Nanobody mutations against an HPr family phosphocarrier protein from Lachnospiraceae

The binder, a nanobody, covers a helical face of this Lachnospiraceae HPr family protein and the loops beside it. The surface has a hydrophobic patch of phenylalanine, isoleucine, valine and alanine, with a charged stretch of arginine, lysine and aspartate alongside. All structures and binding effects here, however plausible, are computed rather than measured.

Target sequence: MHSYKVHFNNAEQVFDFVTKIRKFDFDMDLKAGCRIVDAKSIVSAAAISDASELTLQIHADDCSEVLDCISPYLAA

Starting binder sequence: EVQLVESGGGLVQAGGSLRLSCAASGFTDNNYDDYWYRQAPGKEREWVAAIDSDGDAVYADSVKGRFTISRDNSKNTVYLQMNSLKPEDTAVYYCNVQKKIYSFRYEQYWGQGTQVTVSS

Folding the sequences together gives this model.
């Protein structure tokens, strides 16, 4: 499992993010504190996206294509 | 074969209403999410609204309170009710379906689009 901080300025970015990660056949979650939701669920991703710190958890050995795909949303 | 057919576009005056439909065929069930996108000439395609298979909906800030997305699973059809239309809503509106085809991967399907023109 690999973890990366992500950030979204608005709902439009959240849904662009969800759509982009849906092409990968491995599990991904969004985490905010104790809350963990399916990153590929439209409603869950929208609900958690207002968190001040948001982490993408990628359950794959090679994340390179995912990171390229979502690079605009990666935070420091 | 999966097909999405949008309808209901047209010319309307500002403040008016239109109802778009997206009729889906070729799916074996209705476990899919539906998105509406729009694209004005010379602009990037932008997301408008989404509805999941449970009927829960989310909206872009620019249309919240004016547009309502709904679905009728008995007809495999998703609707976009557009009220209080503004000239800025002028665009080609696209239906997009996203359906899980394996453990975690989704496949996307697109319609041909329907033109909405809002005159001032």
């Amino acid at each position: 499992m690999h973890s990366y901080k992500v950030h979204f300025n608005n709902a439009e970015q959240v849904f662009d993010f969800v759509t982009k990660i849906r092409k990968f056949d491995f599990d991904m979650d969004l985490k905010a504190g104790c809350r963990i939701v399916d990153a590929k669920s439209i409603v869950s991703a929208a609900a958690i996206s207002d968190a001040s710190e948001l982490t993408l958890q990628i359950h794959a050995d090679d994340c390179s294509e995912v990171l390229d795909c979502i690079s605009p949303y990666l935070a420091a | 074969e999966v097909q999405l057919v949008e309808s209901g576009g047209g010319l309307v005056q500002a403040g008016g209403s239109l109802r778009l439909s997206c009729a889906a065929s070729g799916f074996t069930d209705n476990n899919y999410d539906d998105y509406w996108y729009r694209q004005a000439p010379g602009k990037e395609r932008e997301w408008v609204a989404a509805i999941d298979s449970d009927g829960d909906a989310v909206y872009a800030d620019s249309v919240k309170g004016r547009f309502t997305i709904s679905r009728d699973n008995s007809k495999n059809t998703v609707y976009l009710q557009m009220n209080s239309l503004k000239p800025e809503d002028t665009a080609v509106y696209y239906c997009n379906v996203q359906k899980k085809i394996y453990s975690f991967r989704y496949e996307q399907y697109w319609g041909q689009g329907t033109q909405v023109t809002v005159s001032s």

Numbering runs sequentially along each chain and follows no antibody scheme. The target's helices present A11, E12, F15, T19, R22, K23, I42, V43 and A46, while its loops present D25, F26, D27 and K40. The binder's framework W47 lies against A11, E12 and F15, and its CDR3 reaches across R22 to the loops. Below, mutated positions are the binder's, and the residues they contact are the target's. Each mutant is built on the running best, initially the starting design, and compared with it.

The first mutant changes D to Y at position 52 in CDR2, where the aspartate only grazes the target's V43. This mutation seems strongly unfavorable to predicted binding. No dependable docking arrangement emerges, possibly because a tyrosine ring needs more room than this spot offers.

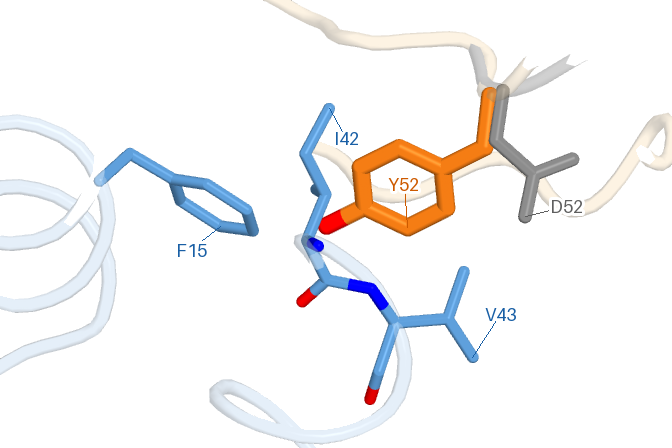
D to Y at binder position 52 is overlaid on the earlier pose near target F15, I42 and V43, with the old side chain gray, the new one orange and target residues blue. Dashes in these pictures mark polar contacts in a single prediction; the discussion ignores those that don't recur across predictions.

Next come D to R at position 33 in CDR1, with R to K at position 105 and Y to R at position 106 in CDR3. D33 forms a salt bridge with the target's R22. R105 rests against K23 and D25, with a backbone hydrogen bond to D25, and Y106 lies against R22 and K40 while its backbone hydrogen-bonds to that of R22. In this model, the mutations leave the binder much worse at binding, with no reliable placement. New positive charges facing R22 and K40 may be repelled, though the mutations cannot be judged separately.

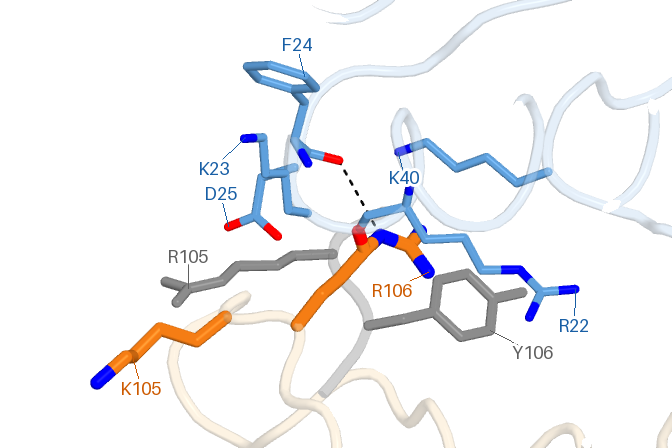
Y to R at position 106 and R to K at position 105 are shown with target R22, K23, F24, D25 and K40.

Changing only D to N at position 33 keeps the shape of the side chain that pairs with R22 but removes its charge. The modelled complex seems far more loosely bound, and its geometry is uncertain. The likely inference is that the charge pairing matters in these surroundings and a neutral amide cannot replace it.

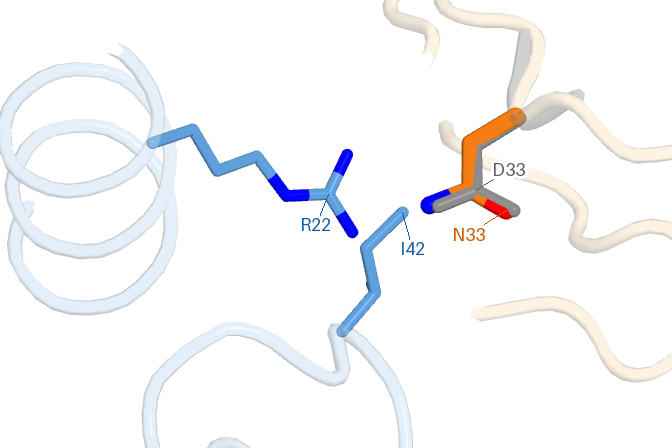
D to N at position 33 is overlaid on the earlier pose beside target R22 and I42.

A CDR3 mutant combines S to H at position 103, F to R at position 104 and R to E at position 105. S103 brushes the target's D25, and R105 contacts K23 and D25. F104 lies along D25, F26 and D27, with backbone hydrogen bonds to D25 and K40. As a result of these mutations, much predicted affinity is lost, and the binder finds no settled position. Losing the ring and putting an acid beside D25 are both plausible causes.

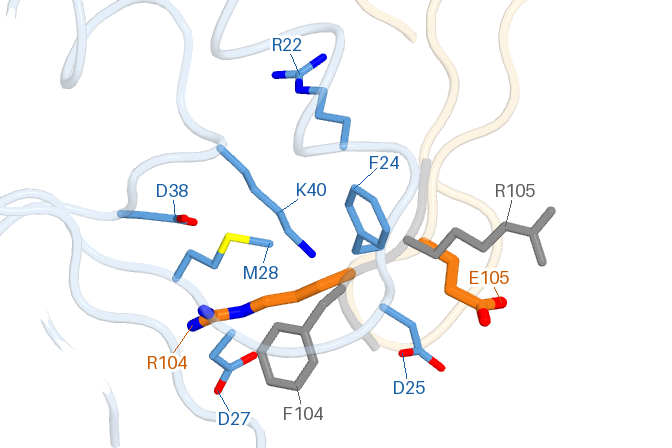
F to R at position 104 and R to E at position 105 appear with target R22, F24, D25, D27, M28, D38 and K40.

F to I at position 104 replaces the ring along D25, F26 and D27 with a branched hydrophobic side chain. This variant is predicted to be the weaker binder. I104 keeps contact with D25 and F26 and the backbone bond to K40, but loses D27 and the backbone bond to D25. The binder's Y102 also leaves D25, R105 trades its backbone bond there for a salt bridge, and Y37 replaces Q98 in bonding to the target's T19. A flat ring probably spans this loop better than isoleucine can.

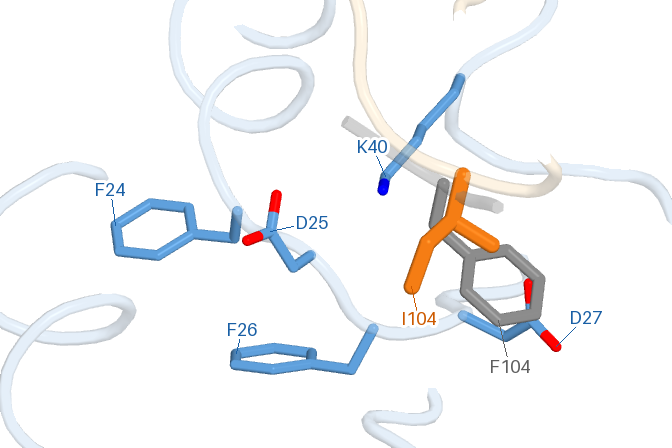
F to I at position 104 is shown against target F24, D25, F26, D27 and K40.

Another mutant joins V to F at position 58 in CDR2 with Q to E at position 98 and R to Q at position 105 in CDR3. V58 just reaches the target's I42 and A46, Q98 hydrogen-bonds to T19 and R22, and R105 sits against K23 and D25. The combination seems highly unfavorable to computed binding. Without a trustworthy complex, no contacts are available to show which mutation is responsible.

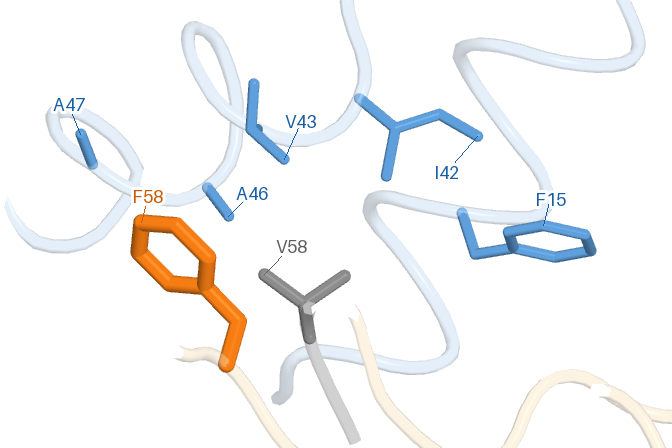
V to F at position 58 is drawn with target F15, I42, V43, A46 and A47.

The following mutant carries D to I at position 33, Y to S at position 35 and Y to H at position 106. These alter the salt bridge to R22, a CDR1 contact with I42, and the ring against R22 and K40. In this model, the binder appears no better or worse at binding, so the running best stays. I33 leans on R22, S35 skims F15, and H106 keeps the tyrosine's contacts, while the binder's V58 gains contact with V43. The salt bridge is thus dispensable in this combination, perhaps because isoleucine supplies nonpolar contact that asparagine cannot.

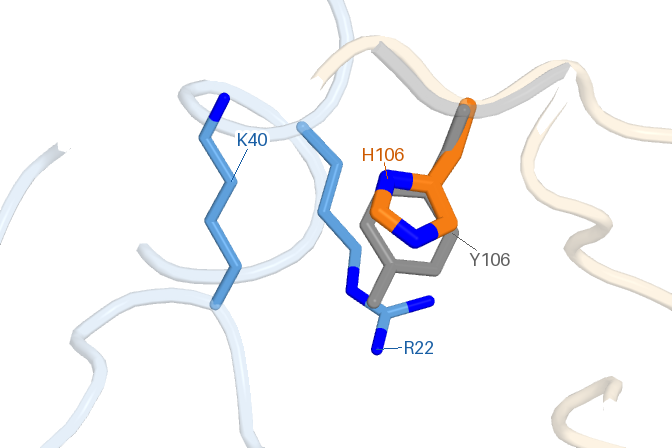
Y to H at position 106 is shown beside target R22 and K40.

Y to L at position 106 puts an aliphatic side chain where the ring meets R22 and K40. With leucine, the predicted complex seems much more loosely bound and has no well-defined arrangement. Hydrophobicity alone appears insufficient. Tyrosine and histidine both offer a flat ring, which can lie against long, positively charged side chains.

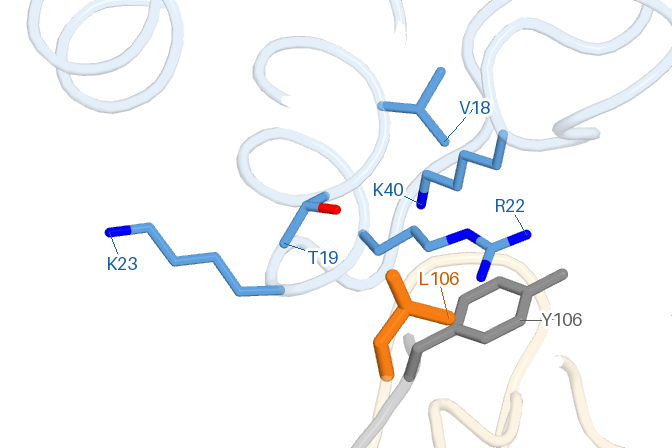
Y to L at position 106 is overlaid on the earlier pose with target V18, T19, R22, K23 and K40.

Y to D at position 106 instead offers a negative charge to the same R22 and K40. Predicted affinity falls sharply as a result, and the binder cannot be placed with confidence. Despite its complementary charge, aspartate is probably too short to replace the ring's broad contact.

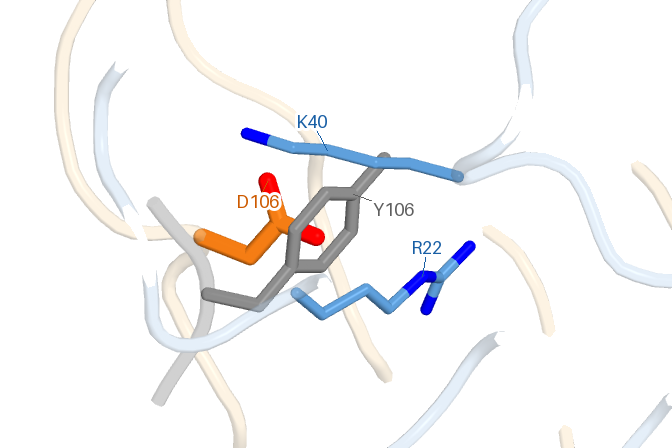
Y to D at position 106 appears next to target R22 and K40.

In CDR1, Y to H at position 35 shrinks the ring that rests on the target's I42. This variant is predicted to be the stronger binder and becomes the running best. H35 keeps I42 and adds contact with F15. The smaller ring may let the binder settle more closely on the hydrophobic patch.

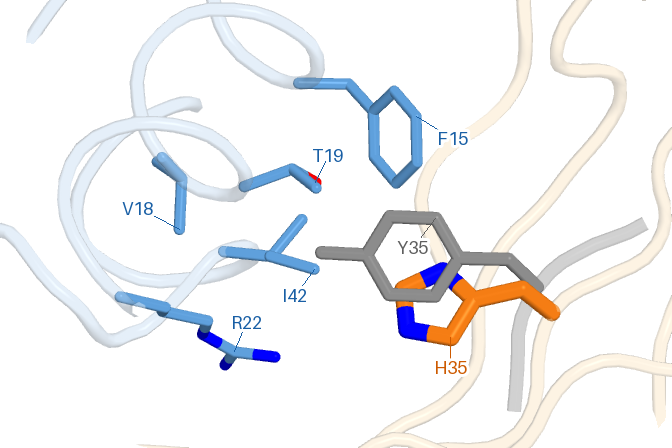
Y to H at position 35 is shown among target F15, V18, T19, R22 and I42.

With H35 in place, Y to N at position 106 sets a small amide where the tyrosine lies against R22 and K40. The mutation seems very unfavorable to predicted binding, and no credible binding mode results. Asparagine is polar like histidine but has no ring, which supports the inference that this position needs an aromatic face.

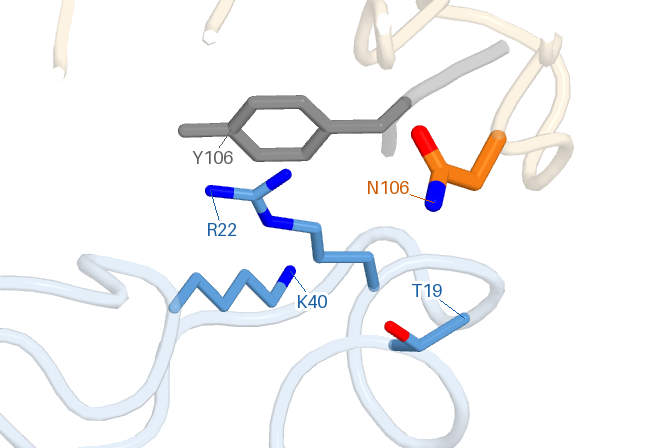
Y to N at position 106 is drawn with target T19, R22 and K40.

The next mutant combines H to Y at position 35, D to G at position 56 in CDR2 and F to G at position 104. H35 contacts the target's F15 and I42, D56 contacts V43, and F104 lines the loop from D25 to D27. In this model, the mutations leave the binder worse at binding. Y35 retains F15 and I42 and hydrogen-bonds to R22, but G56 hardly reaches V43, and G104 keeps only its backbone bond to K40. The binder's Y102 and R105 both lose D25. A loosened grip on the loop probably contributes, although undoing H35 and trimming D56 may also cost something.

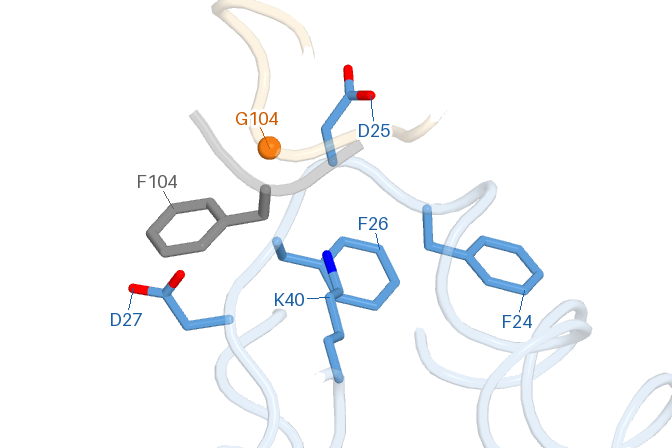
F to G at position 104 is shown with target F24, D25, F26, D27 and K40.

A CDR2 mutant brings together D to A at position 52, D to G at position 54 and V to Y at position 58. In the running best, D52 touches the target's V43, D54 has no lasting contact, and V58 meets I42, V43 and A46. The modelled complex seems more tightly bound, and all three mutations are carried forward. A52 now sits against I42 and Y58 against F15 and A46, while G54 stays clear of the target. The binder's Q98 gains packing against T19, though H35 and Y37 lose F15 and D56 loses its hold on V43. Shedding acids and adding a ring plausibly suits a hydrophobic patch, but no single mutation can take the credit.

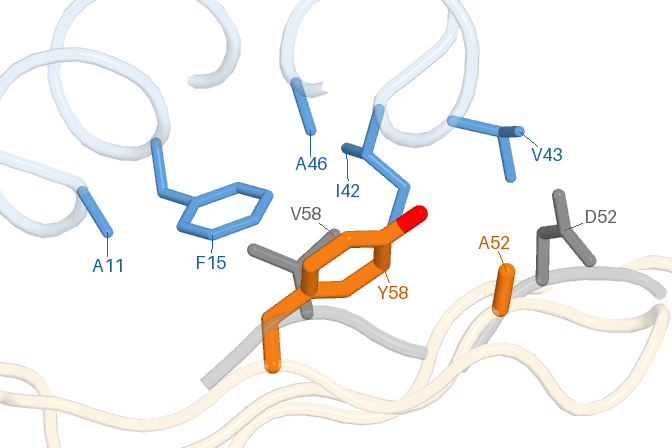
V to Y at position 58 and D to A at position 52 appear with target A11, F15, I42, V43 and A46.

Q to D at position 98 shortens and charges a side chain that rests on T19 and hydrogen-bonds to both T19 and R22. As a result, a large amount of predicted affinity is lost. The binder shifts, and D98 forms a salt bridge with R22 but no longer reaches T19. The binder's D33 loses its own bridge to R22, and both D33 and A52 move from I42 to V43. The new acid appears to compete for the arginine and pull the interface out of register.

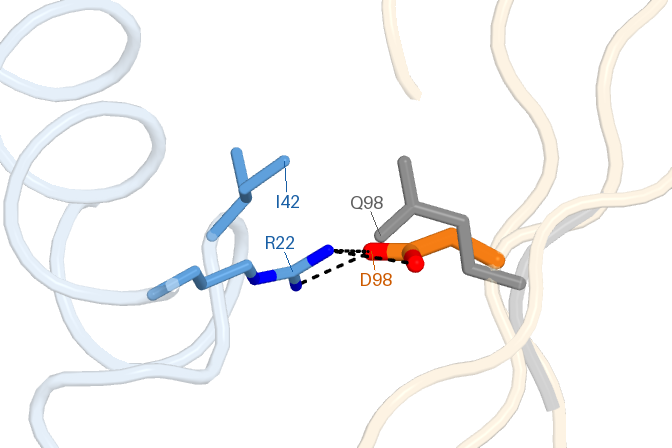
Q to D at position 98 is shown near target R22 and I42, with the old binder overlaid on the new pose.

Y to K at position 58 exchanges the ring on F15 and A46 for a flexible, charged chain. This variant is predicted to be by far the weaker binder. K58 still touches F15 but loses A46. Lysine probably covers the patch poorly and brings a charge that has no partner there.

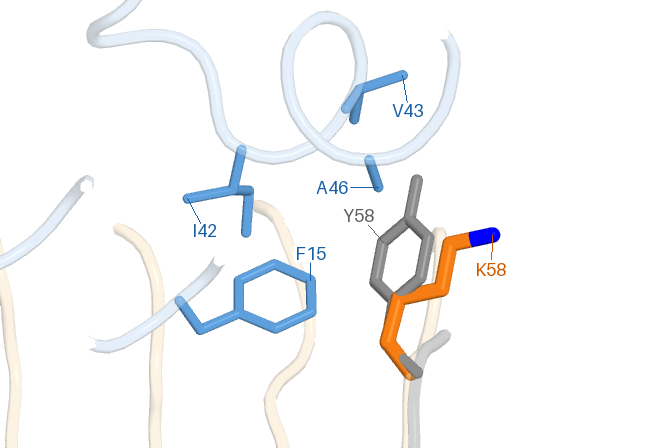
Y to K at position 58 is drawn against target F15, I42, V43 and A46.

F to Y at position 104 adds a hydroxyl to the ring lying along D25, F26 and D27. The mutation seems inconsequential for predicted binding and is not kept. Y104 preserves those contacts and the backbone bond to K40, and shows a backbone bond to D25 as well. The ring, shared by both residues, appears to be what counts.

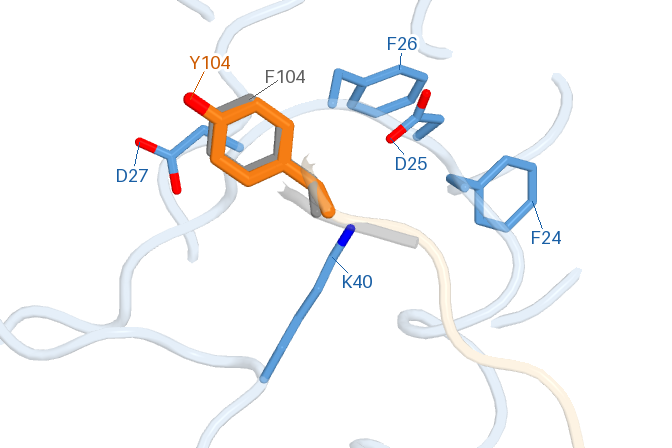
F to Y at position 104 appears beside target F24, D25, F26, D27 and K40.

D to L at position 56 makes hydrophobic a residue that now only brushes V43. In this model, it leaves the binder about as good at binding as before, and D56 stays. L56 does settle against V43, but the contact may be too peripheral to add much.

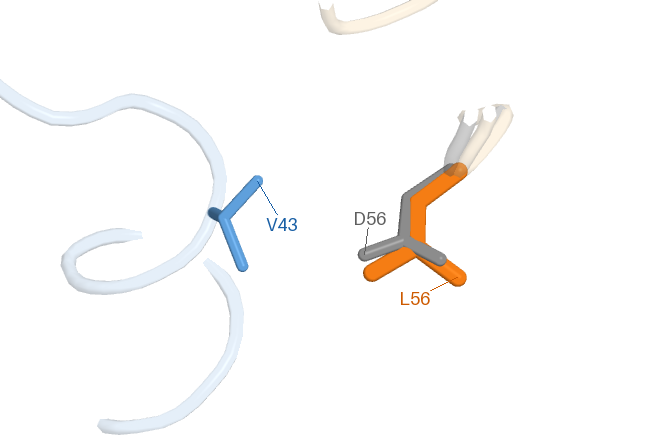
D to L at position 56 is shown with target V43.

Y to F at position 58 removes the hydroxyl from the ring on F15 and A46. The predicted complex seems just as tightly bound, so Y58 is retained. F58 touches I42 and V43 as well as F15 and A46, while the binder's A50 gains F15 and D56 gains V43. These extra contacts bring no clear benefit, but the hydroxyl appears unnecessary. The result also suggests that F58 was not by itself the problem in its earlier combination, though the surroundings have since changed.

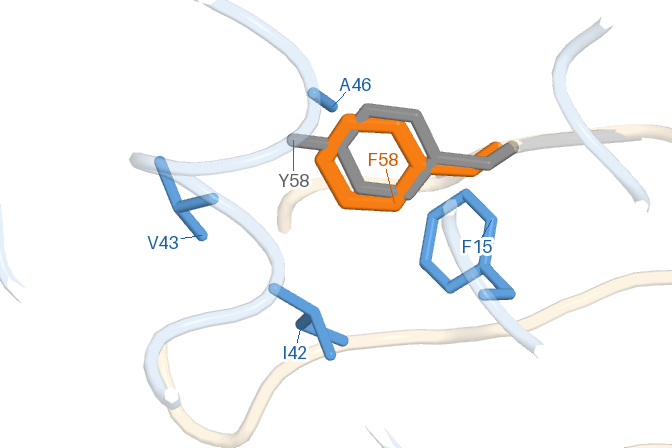
Y to F at position 58 is drawn among target F15, I42, V43 and A46.

A further mutant combines D to N at position 33, Y to W at position 58 and Y to D at position 106. D33 pairs with R22 and touches I42, Y58 covers F15 and A46, and Y106 lies against R22 and K40. Together the mutations cause a large loss of predicted affinity and leave no convincing complex. N33 and D106 were each very damaging alone in the starting design, so this says little about tryptophan at position 58.

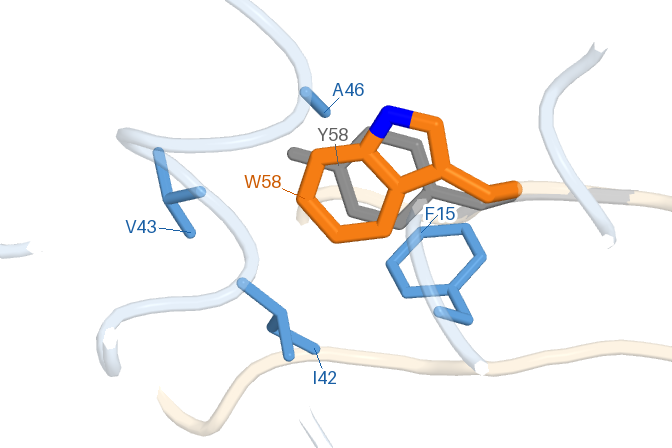
Y to W at position 58 is overlaid on the earlier pose with target F15, I42, V43 and A46.

The best design overall carries Y to H at position 35, D to A at position 52, D to G at position 54 and V to Y at position 58. It is predicted to bind far better than the start, with a confidently modelled interface.

Final binder sequence: EVQLVESGGGLVQAGGSLRLSCAASGFTDNNYDDHWYRQAPGKEREWVAAIASGGDAYYADSVKGRFTISRDNSKNTVYLQMNSLKPEDTAVYYCNVQKKIYSFRYEQYWGQGTQVTVSS

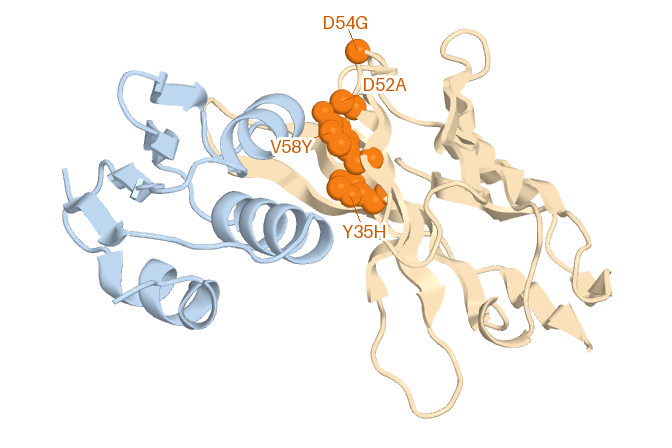
The final complex shows the target in pale blue and the binder in pale orange, with side chains that differ from the start as orange spheres.

Around the target's R22, the predictions favor an aromatic ring at binder position 106, glutamine at 98 to reach both T19 and R22, and aspartate at 33. Tyrosine is the best supported choice at 106, and histidine there and isoleucine at 33 are tolerated only as part of a shared combination. Along the target's loop from D25 to D27, they favor phenylalanine or tyrosine at 104. R105 lies next to it against K23 and D25, but is never changed alone.

On the hydrophobic patch of F15, I42, V43 and A46, the predictions favor tyrosine or phenylalanine at 58, in a CDR2 that also has small residues at 52 and 54. Histidine is preferred to tyrosine at 35, although it is not among the final design's main contacts. Position 56 accepts aspartate or leucine. Framework W47 and A60 complete the interface near the target's E12, where the binder's D61 brings a like charge close, and these three remain untested.

The predictions argue against nonaromatic residues at 104 and 106, asparagine at 33, tyrosine at 52 and lysine at 58. They also argue against aspartate at 98, where an added salt bridge comes at the expense of the arrangement already holding R22.